# A nanobody against a PPOX class F420-dependent oxidoreductase

The target was the PPOX class F420-dependent oxidoreductase from Nocardioides zeae.

Target sequence: MAPTTPASPPVADEKYVVLTTFTKDGRPKPTPVWIVPFEGAAAVWTVRDSWKVKRVRASGRVQVQGSDVRGKRTHGPTYAGVGRLLDDETSARVAREVVRKYGLFGRLTVLGSRLRRGGAGTVGILLEVERAEG

Starting nanobody, numbered sequentially along the chain: QVQLQESGGGLVQAGGSLRLSCAASGRTDNTVARGWFRQAPGTEREFVAAILTIVGTTYYADSVKGRFTISIDKAKNTVYLQMNSLKPEDTAVYYCAALDAGESLVPYLYWGQGTQVTVSS

Structure prediction before any mutation:
């Protein structure tokens, strides 16, 4: 089996996932997010001024698993690896993929959030993750 | 939580007009868009119109453009759908919706109970 990019994992096709980021002392902080396939990996698009972004900036350690919309019930395998904050240009490309994947709701959410927060108020996180065995 | 309450549905002859209202209560600070969907018997619920809550930009399904107008009264936290030049094909249960997208940016869609609109020929 050739090593492929982590973004080919089926989790990038999930409608909703729980993205778990970690505090400095290692405590898990799960949050629900949308996810897209992106440039051979996976990506999420989220609010820049948020704790999940601060945690990714600090450690980069992430886990992701399919979930319901609220992130309360999970399903399927857990994926683990590294998250990286993307620059503004690449983050805009992730937002376009959100619009493509999620249709009308994607379009309303991206436009509504940009109007509420400004264009610099959101950011993409690249997820280089693989199925975790435990 | 957002609670939505529709009103204004009813029976109208083709060519006539109706105005639907949707009052929102509860926590609305994360609502990025409000809108209307409709469902006729034997069909899937379909998009009708949406409005972005901050700036008032509107979106319409092609089937209603030029005939329907969505608007918002922010002071009353109420969204309206003005329906003009109604056709029998507009007959459906109309649902208002609120699209909530907080820090997670995973939108959650809250629905009202629905109001029947019947357009007779």
């Amino acid at each position: 089996m050739a090593p492929t990019t982590p973004a080919s994992p089926p989790v990038a096709d999930e409608k909703y996932v729980v993205l778990t980021t970690f505090t400095k002392d290692g405590r898990p902080k799960p949050t629900p997010v949308w996810i897209v396939p992106f440039e051979g990996a996976a990506a999420v698009w989220t609010v820049r001024d948020s704790w999940k972004v601060k945690r990714v900036r600090a450690s980069g350690r992430v886990q992701v698993q399919g979930s319901d919309v609220r992130g309360k019930r999970t399903h399927g395998p857990t994926y683990a690896g590294v998250g990286r904050l993307l620059d503004d240009e690449t983050s805009a490309r992730v937002a376009r993929e959100v619009v493509r994947k999620y249709g009308l709701f994607g379009r309303l959410t991206v436009l509504g959030s940009r109007l509420r927060r400004g264009g610099a108020g959101t950011v993409g996180i690249l997820l280089e993750v693989e199925r975790a065995e435990g | 939580q957002v609670q939505l309450q529709e009103s204004g549905g009813g029976l109208v002859q083709a060519g006539g007009s109706l105005r639907l209202s949707c009052a929102a209560s509860g926590r609305t600070d994360n609502t990025v868009a409000r809108g209307w969907f409709r469902q006729a018997p034997g069909t899937e619920r379909e998009f009708v119109a949406a409005i972005l809550t901050i700036v008032g930009t509107t979106y319409y399904a092609d089937s209603v453009k030029g005939r329907f107008t969505i608007s918002i009264d922010k002071a009353k936290n109420t969204v309206y759908l003005q329906m003009n030049s109604l056709k029998p094909e507009d007959t459906a249960v109309y649902y208002c919706a609120a699209l909530d997208a907080g820090e997670s940016l995973v939108p959650y869609l809250y629905w009202g109970q629905g109001t029947q609109v019947t357009v007779s020929s």

All structures and binding effects described here were computed, not measured.

## CDR3 and the binder's contacts with the helical surface

With p.Leu105Tyr + p.Leu109Trp, the target was predicted to be held about as tightly as by the starting nanobody, which remained the running best. In CDR3, Leu105 had rested on the target's strand residues Trp45, Thr46 and Val47, whereas tyrosine met target Pro32 instead. The larger binder Trp109 kept target Phe105 and reached Leu108, but binder Ala33 lost that same leucine. Gains and losses may have cancelled.

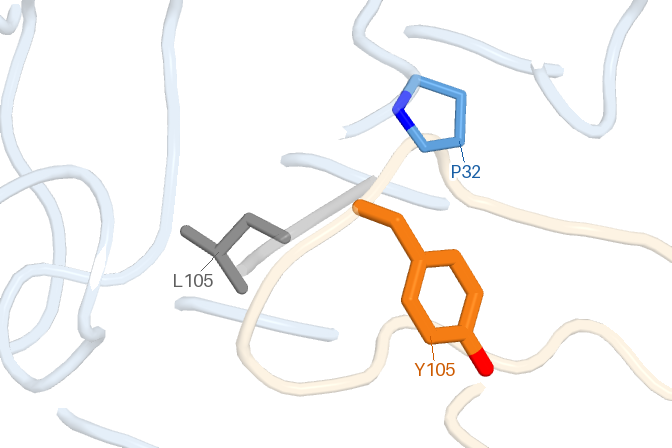
The p.Leu105Tyr site by target Pro32, with the old binder laid onto the new pose, the old side chain gray, the new one orange and the target residue blue. Throughout, dashed lines are the polar contacts of just the one model drawn; some don't hold up in repeat predictions, and the text doesn't count them.

Carrying p.Asp29Ala + p.Tyr59Trp, the modelled complex appeared about as stable as the running best. CDR1 residue 29 hydrogen-bonded to target Arg116 through its backbone, which alanine could do equally well. In CDR2, tryptophan extended the tyrosine's contact with target Leu108 to Arg107 and Leu111. The wider coverage brought no evident benefit, and neither mutation was kept.

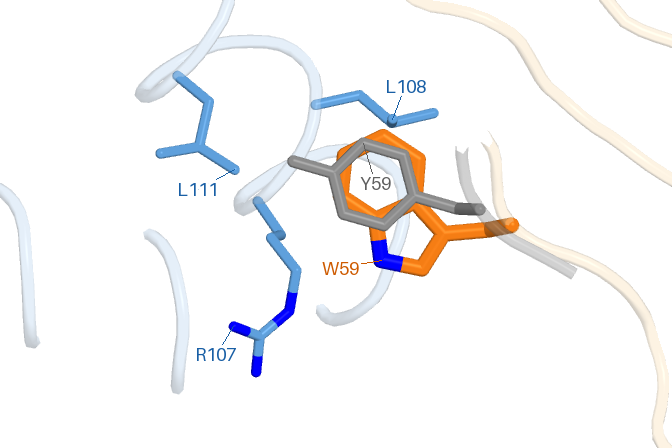
The p.Tyr59Trp site beside target Arg107, Leu108 and Leu111.

In the p.Asn30Leu + p.Glu103Asp variant, the predicted interaction was preserved, leaving the running best unchanged. Leucine, lacking a polar side chain, gave up a CDR1 hydrogen bond to target Arg116. In CDR3, Asp103 kept the backbone hydrogen bond to target Lys52 but lost the one to Thr46. Neither lost bond seemed essential.

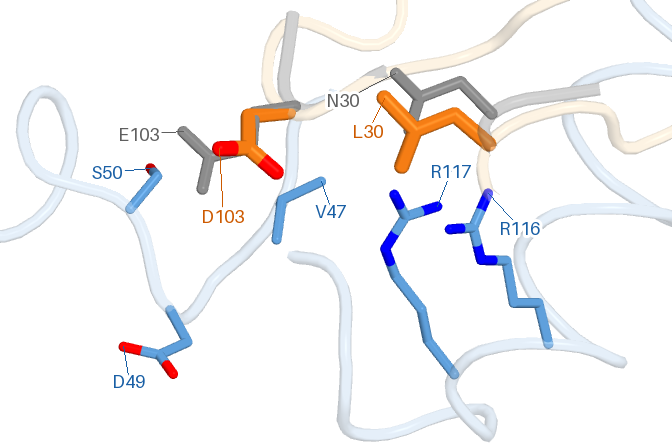
The p.Asn30Leu + p.Glu103Asp sites with target Val47, Asp49, Ser50, Arg116 and Arg117.

Adopting p.Asp29Met + p.Val106Arg was expected to leave the target about equally tightly held, so both were set aside. Binder Met29 retained the backbone bond to target Arg116. In CDR3, Arg106 kept the valine's contacts with target Tyr16, Pro32, Val33 and Trp34, and added packing against Val69 and a hydrogen bond to its backbone. Binder Glu103 also reached target Ser50, and binder Ser104 bonded to the backbone of target Pro32. Extra contacts alone did not make a better design.

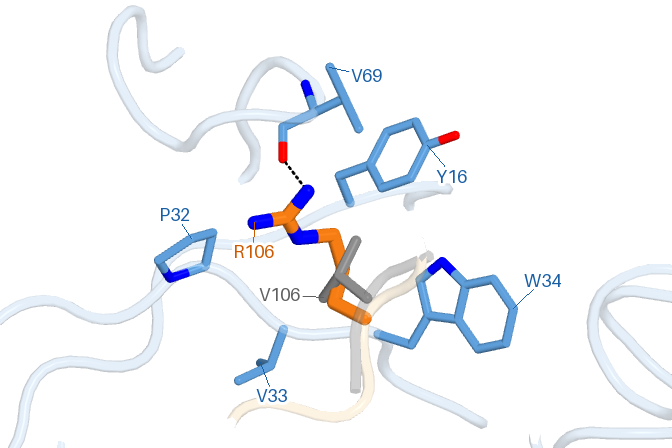
The p.Val106Arg site among target Tyr16, Pro32, Val33, Trp34 and Val69.

With p.Val32Thr + p.Tyr108Trp, the computed complex looked about as stable as the running best and did not replace it. CDR1 Val32 had lain against Gly112 on the target's helical surface, while the similarly shaped but polar threonine only grazed target Arg116. In CDR3, Trp108 covered target Val69 and Arg70 as tyrosine had, suggesting that either aromatic suited this loop.

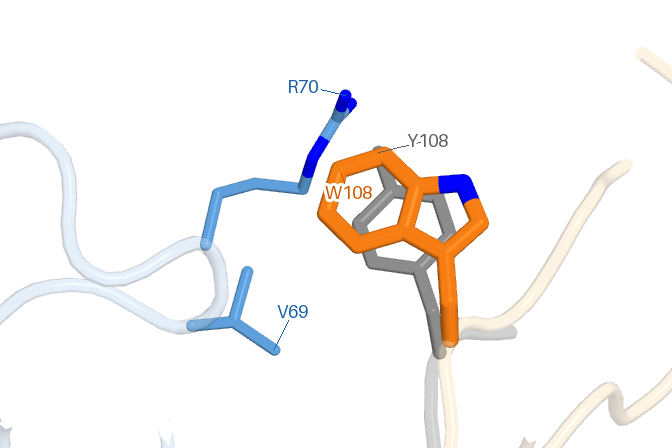
The p.Tyr108Trp site against target Val69 and Arg70.

In the p.Leu99Ser + p.Leu105Phe variant, the predicted interaction was weakened, and the pair was dropped. Binder Leu99 had touched target Leu108, and binder Leu105 the target's Trp45 to Val47 strand. The variant could not be placed reliably, so its contacts were unknown. Small, polar serine may have removed useful hydrophobic packing, or the phenyl ring may have fitted poorly.

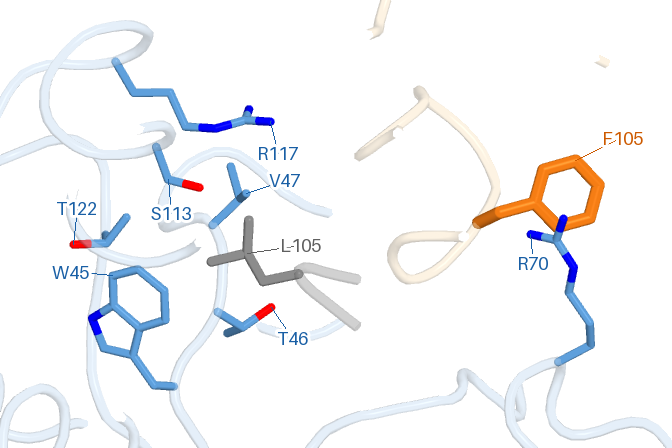
The p.Leu105Phe site, with the variant laid onto the earlier design's pose, near target Trp45, Thr46, Val47 and Ser113.

## CDR2 and the middle of CDR3

With p.Ile54Arg + p.Ser104Glu, the target was predicted to be held about as firmly as before, and the running best stood. CDR2 Arg54 lay against target Leu115 and Arg116 as isoleucine had, plausibly using its aliphatic stem. In CDR3, Ser104 had made only glancing contacts, whereas glutamate met target Thr31 and formed a salt bridge with Lys52. The cost of stripping water from charges may have offset that attraction.

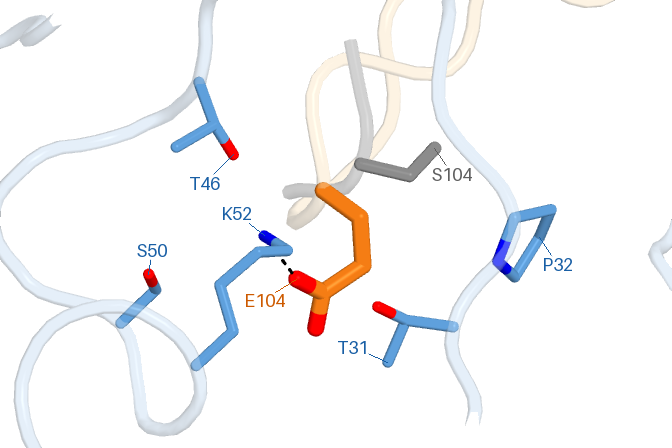
The p.Ser104Glu site with target Thr31, Pro32, Thr46, Ser50 and Lys52.

Carrying p.Gly102Asp + p.Leu109Ile, the complex roughly matched the running best in modelled stability and was not retained. Like the glycine before it, binder Asp102 only brushed target Val47 and Arg117, forming no salt bridge despite its charge. Binder Ile109 preserved the hydrophobic contact with target Phe105, and binder Glu103 gained packing against target Val47.

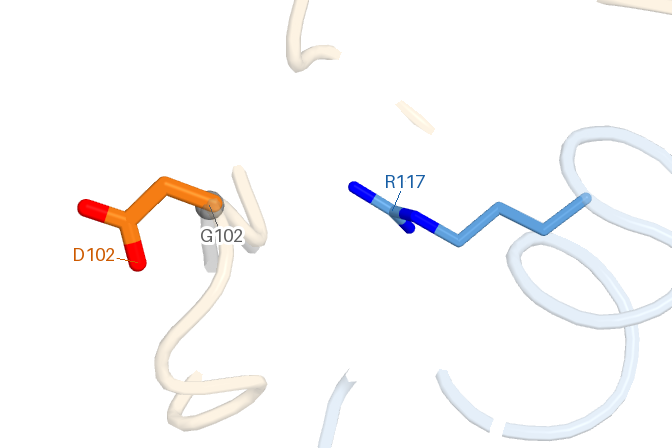
The p.Gly102Asp site near target Arg117.

In the p.Gly102Ser + p.Ser104Gly variant, the computed interaction was essentially unchanged, as was the running best. Binder Ser102 had no steady partner, and binder Gly104 skimmed target Pro32, Val33, Thr46 and Lys52 much as serine had. Both positions had been marginal to the interface, which probably explained their tolerance.

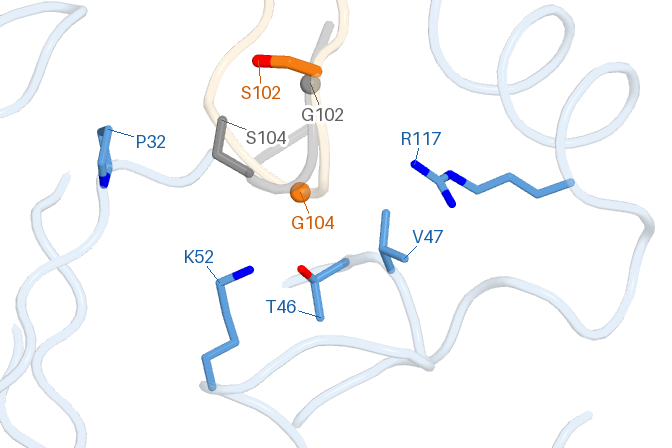
The p.Gly102Ser + p.Ser104Gly sites with target Pro32, Thr46, Val47, Lys52 and Arg117.

Adopting p.Asn30Lys + p.Ala50Asn was predicted to leave the target far more weakly held, and both were discarded. Binder Asn30 had hydrogen-bonded to target Arg116, and CDR2 Ala50 had sat against target Leu108. No dependable binding arrangement emerged for the variant. Lysine might have been repelled by the arginine, or the larger, polar asparagine might have suited the leucine poorly, but the two effects could not be separated.

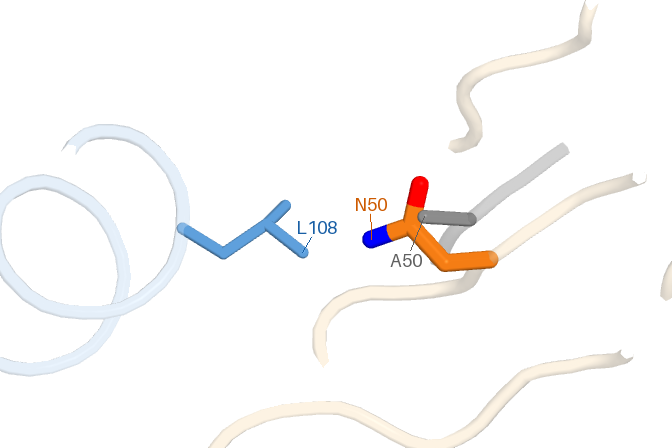
The p.Ala50Asn site beside target Leu108.

Bearing p.Glu103Lys + p.Leu105Phe, the modelled complex seemed about as stable as the running best, which stayed in place. Binder Lys103 kept the backbone bond to target Lys52, lost that to Thr46 and bonded to the backbone of Asp49. Binder Phe105 retained the leucine's strand contacts and added target Ser113. Its acceptance here pointed to p.Leu99Ser as the likelier cause of the earlier loss with p.Leu99Ser + p.Leu105Phe.

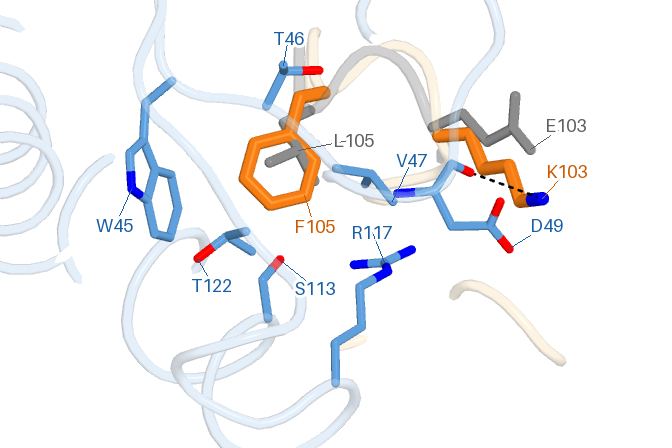
The p.Glu103Lys + p.Leu105Phe sites with target Trp45, Thr46, Val47, Asp49 and Ser113.

## Around target Leu115, Leu108 and Phe105

In the p.Ile54Leu + p.Ser104Ala variant, the predicted interaction was maintained, and the pair was not carried forward. Leucine, an isomer of isoleucine, made the same CDR2 contacts with target Leu115 and Arg116. Binder Ala104 stayed at the fringe of the interface, while binder Val106 lost its packing against target Trp34 at no apparent cost.

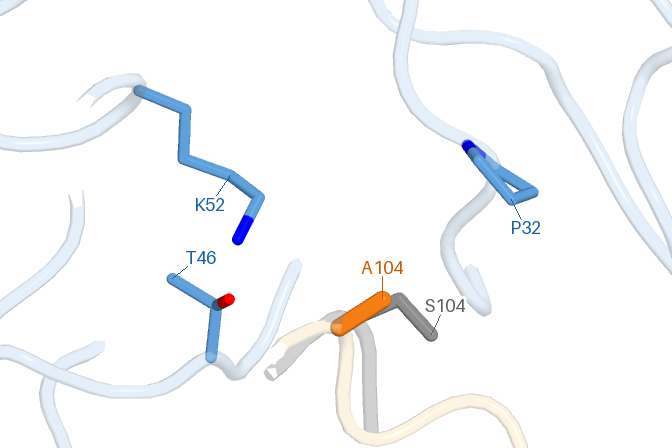
The p.Ser104Ala site near target Pro32, Thr46 and Lys52.

With p.Ile54Leu + p.Leu109Pro, the target was predicted to be held more tightly, and this design became the running best. Binder Leu54 still met target Leu115 and Arg116, and binder Pro109 still met target Phe105, which binder Leu99 now reached too. Proline restricts the backbone and may have settled CDR3 against that aromatic ring. The neutral result of the previous Leu54 design hinted that proline mattered more, although it was never tested alone.

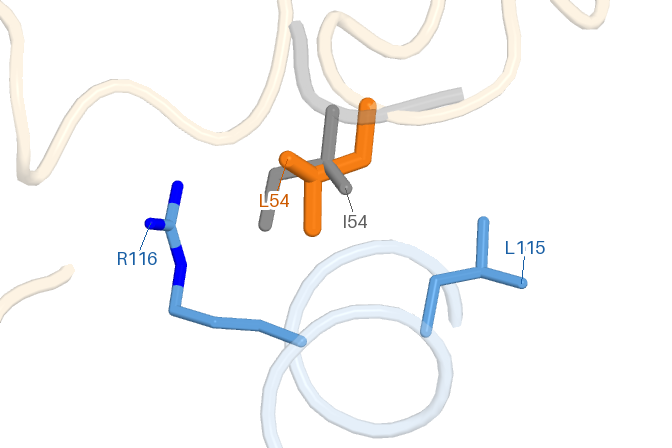
The p.Ile54Leu site against target Leu115 and Arg116.

Carrying p.Tyr59Phe + p.Ala101Val, the computed complex appeared more stable than the running best and took its place. Without the hydroxyl, binder Phe59 spread from target Leu108 to Arg107 and Leu111. In CDR3, Ala101 had hardly reached the target, whereas valine rested on target Thr109 and made a backbone hydrogen bond to Arg116. Binder Val32 also gained contact with that arginine. Either mutation could have improved the nonpolar fit to the helical surface.

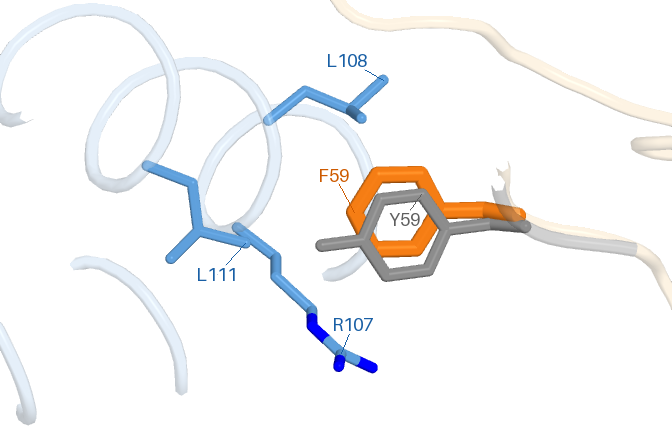
The p.Tyr59Phe site beside target Arg107, Leu108 and Leu111.

In the p.Leu54Arg + p.Phe59Tyr variant, the modelled interaction was weakened, so the binder kept Leu54 and Phe59. Arginine retained target Arg116 but lost Leu115, and tyrosine retreated to target Leu108 alone. Reduced hydrophobic packing was a plausible cause. Binder Arg54 had been tolerated earlier, when it still reached target Leu115, so its charge alone was an unlikely explanation.

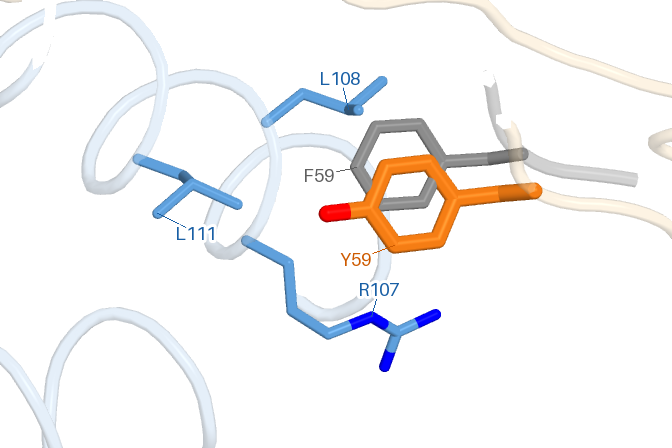
The p.Phe59Tyr site with target Arg107, Leu108 and Leu111.

## The target's Trp45 strand, Asp49 loop and helical surface

Adopting p.Leu54Tyr + p.Leu105Tyr was expected to loosen the hold on the target greatly, and neither was kept. Binder Tyr54 lost target Leu115, and binder Tyr105 lost target Val47. Binder Val32 and Val101 also lost their packing against target Arg116 and Thr109, respectively, although binder Leu52 gained target Leu108 and Leu111. The bulky rings may have shifted the loops. Since Tyr105 had been tolerated in the first design, suspicion fell on Tyr54 or the combination.

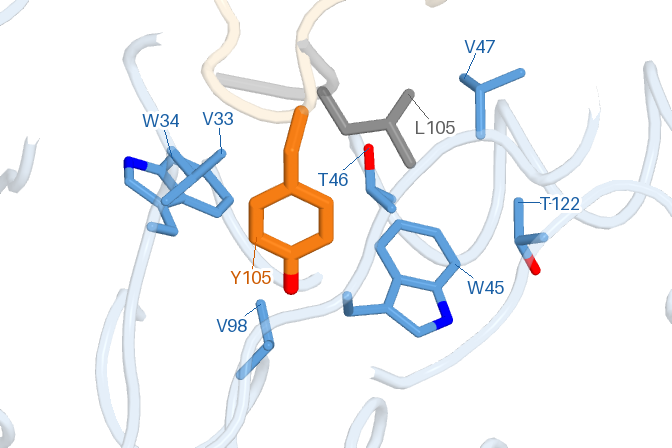
The p.Leu105Tyr site among target Val33, Trp34, Trp45, Thr46 and Val47.

With p.Leu52Asp + p.Glu103Arg, the predicted complex appeared more stable than the running best, and both mutations were carried forward. CDR2 residue 52 only skirted target Leu111 and Leu115 before and after, but binder Thr57 now rested on target Leu111. Binder Glu103 had by then been making only faint contacts, whereas arginine hydrogen-bonded to the backbone of target Asp49. It also brought a positive charge close to target Arg117, so the contacts did not fully explain the gain.

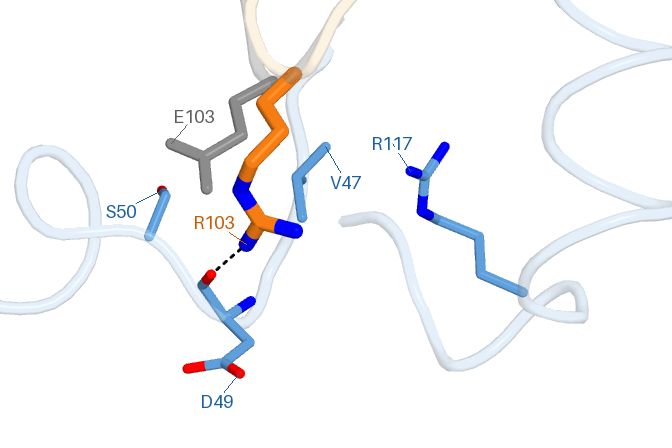
The p.Glu103Arg site near target Val47, Asp49, Ser50 and Arg117.

In the p.Val32Ala + p.Pro109Met variant, the computed interaction was greatly weakened, and the running best was retained. Binder Val32 had leaned on target Arg116 and binder Pro109 on target Phe105, but the variant's placement was too uncertain to read. Alanine may have been too short, or methionine may have unsettled CDR3. Leucine, isoleucine and tryptophan had all served at binder position 109, so the absence of proline alone seemed an incomplete explanation.

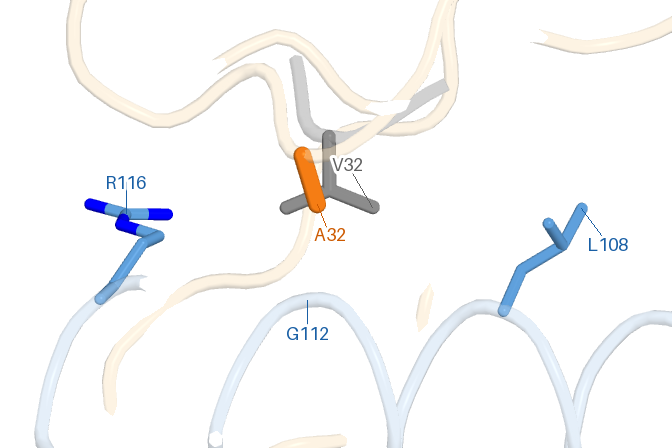
The p.Val32Ala site with target Leu108, Gly112 and Arg116.

## The interface as a whole

The best design overall carried p.Leu52Asp + p.Ile54Leu + p.Tyr59Phe + p.Ala101Val + p.Glu103Arg + p.Leu109Pro. It was predicted to bind far better than the starting nanobody, and its interface was modelled with confidence.

Final sequence: QVQLQESGGGLVQAGGSLRLSCAASGRTDNTVARGWFRQAPGTEREFVAAIDTLVGTTFYADSVKGRFTISIDKAKNTVYLQMNSLKPEDTAVYYCAALDVGRSLVPYPYWGQGTQVTVSS

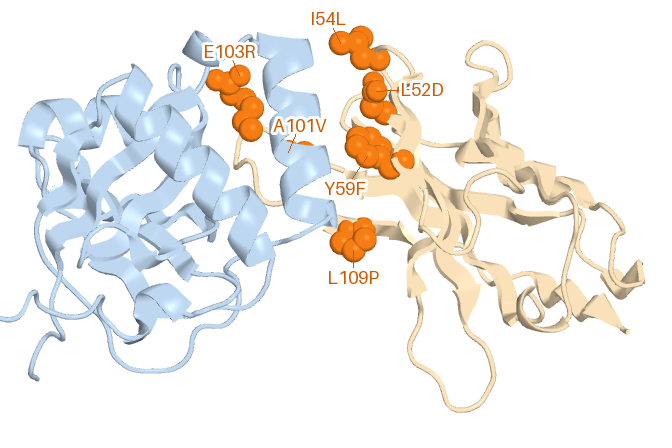
The whole final complex, with the target pale blue, the binder pale orange and the side chains that differ from the start as orange spheres.

The predictions favored broad, mostly nonpolar coverage of the target's helical surface. Binder Ala33, Ala50, Phe59 and Leu99 gathered around target Leu108, while binder Phe37, Leu99 and Pro109 met target Phe105. Framework Phe47 covered target Leu104. Binder Leu54 and Val55 supplied aliphatic packing for target Leu115, as binder Val32 and Val101 did for target Arg116 and Thr109.

On the target's strands and loops, the favored CDR3 offered leucine or phenylalanine at 105, Val106 and Pro107 against target Trp34, an aromatic ring at 108, and a hydrogen bond from Tyr110 to target Arg70. Binder Arg103 was favored together with Asp52, and binder positions 29, 102 and 104 accepted varied side chains.

Because mutations came in pairs, the warnings remained inferences. The predictions argued against polar replacements at binder positions 50 and 99, lysine at 30, substitutions at 54 that gave up target Leu115, and shortening binder Val32 while replacing Pro109. They favored a close hydrophobic fit more consistently than added hydrogen bonds or salt bridges.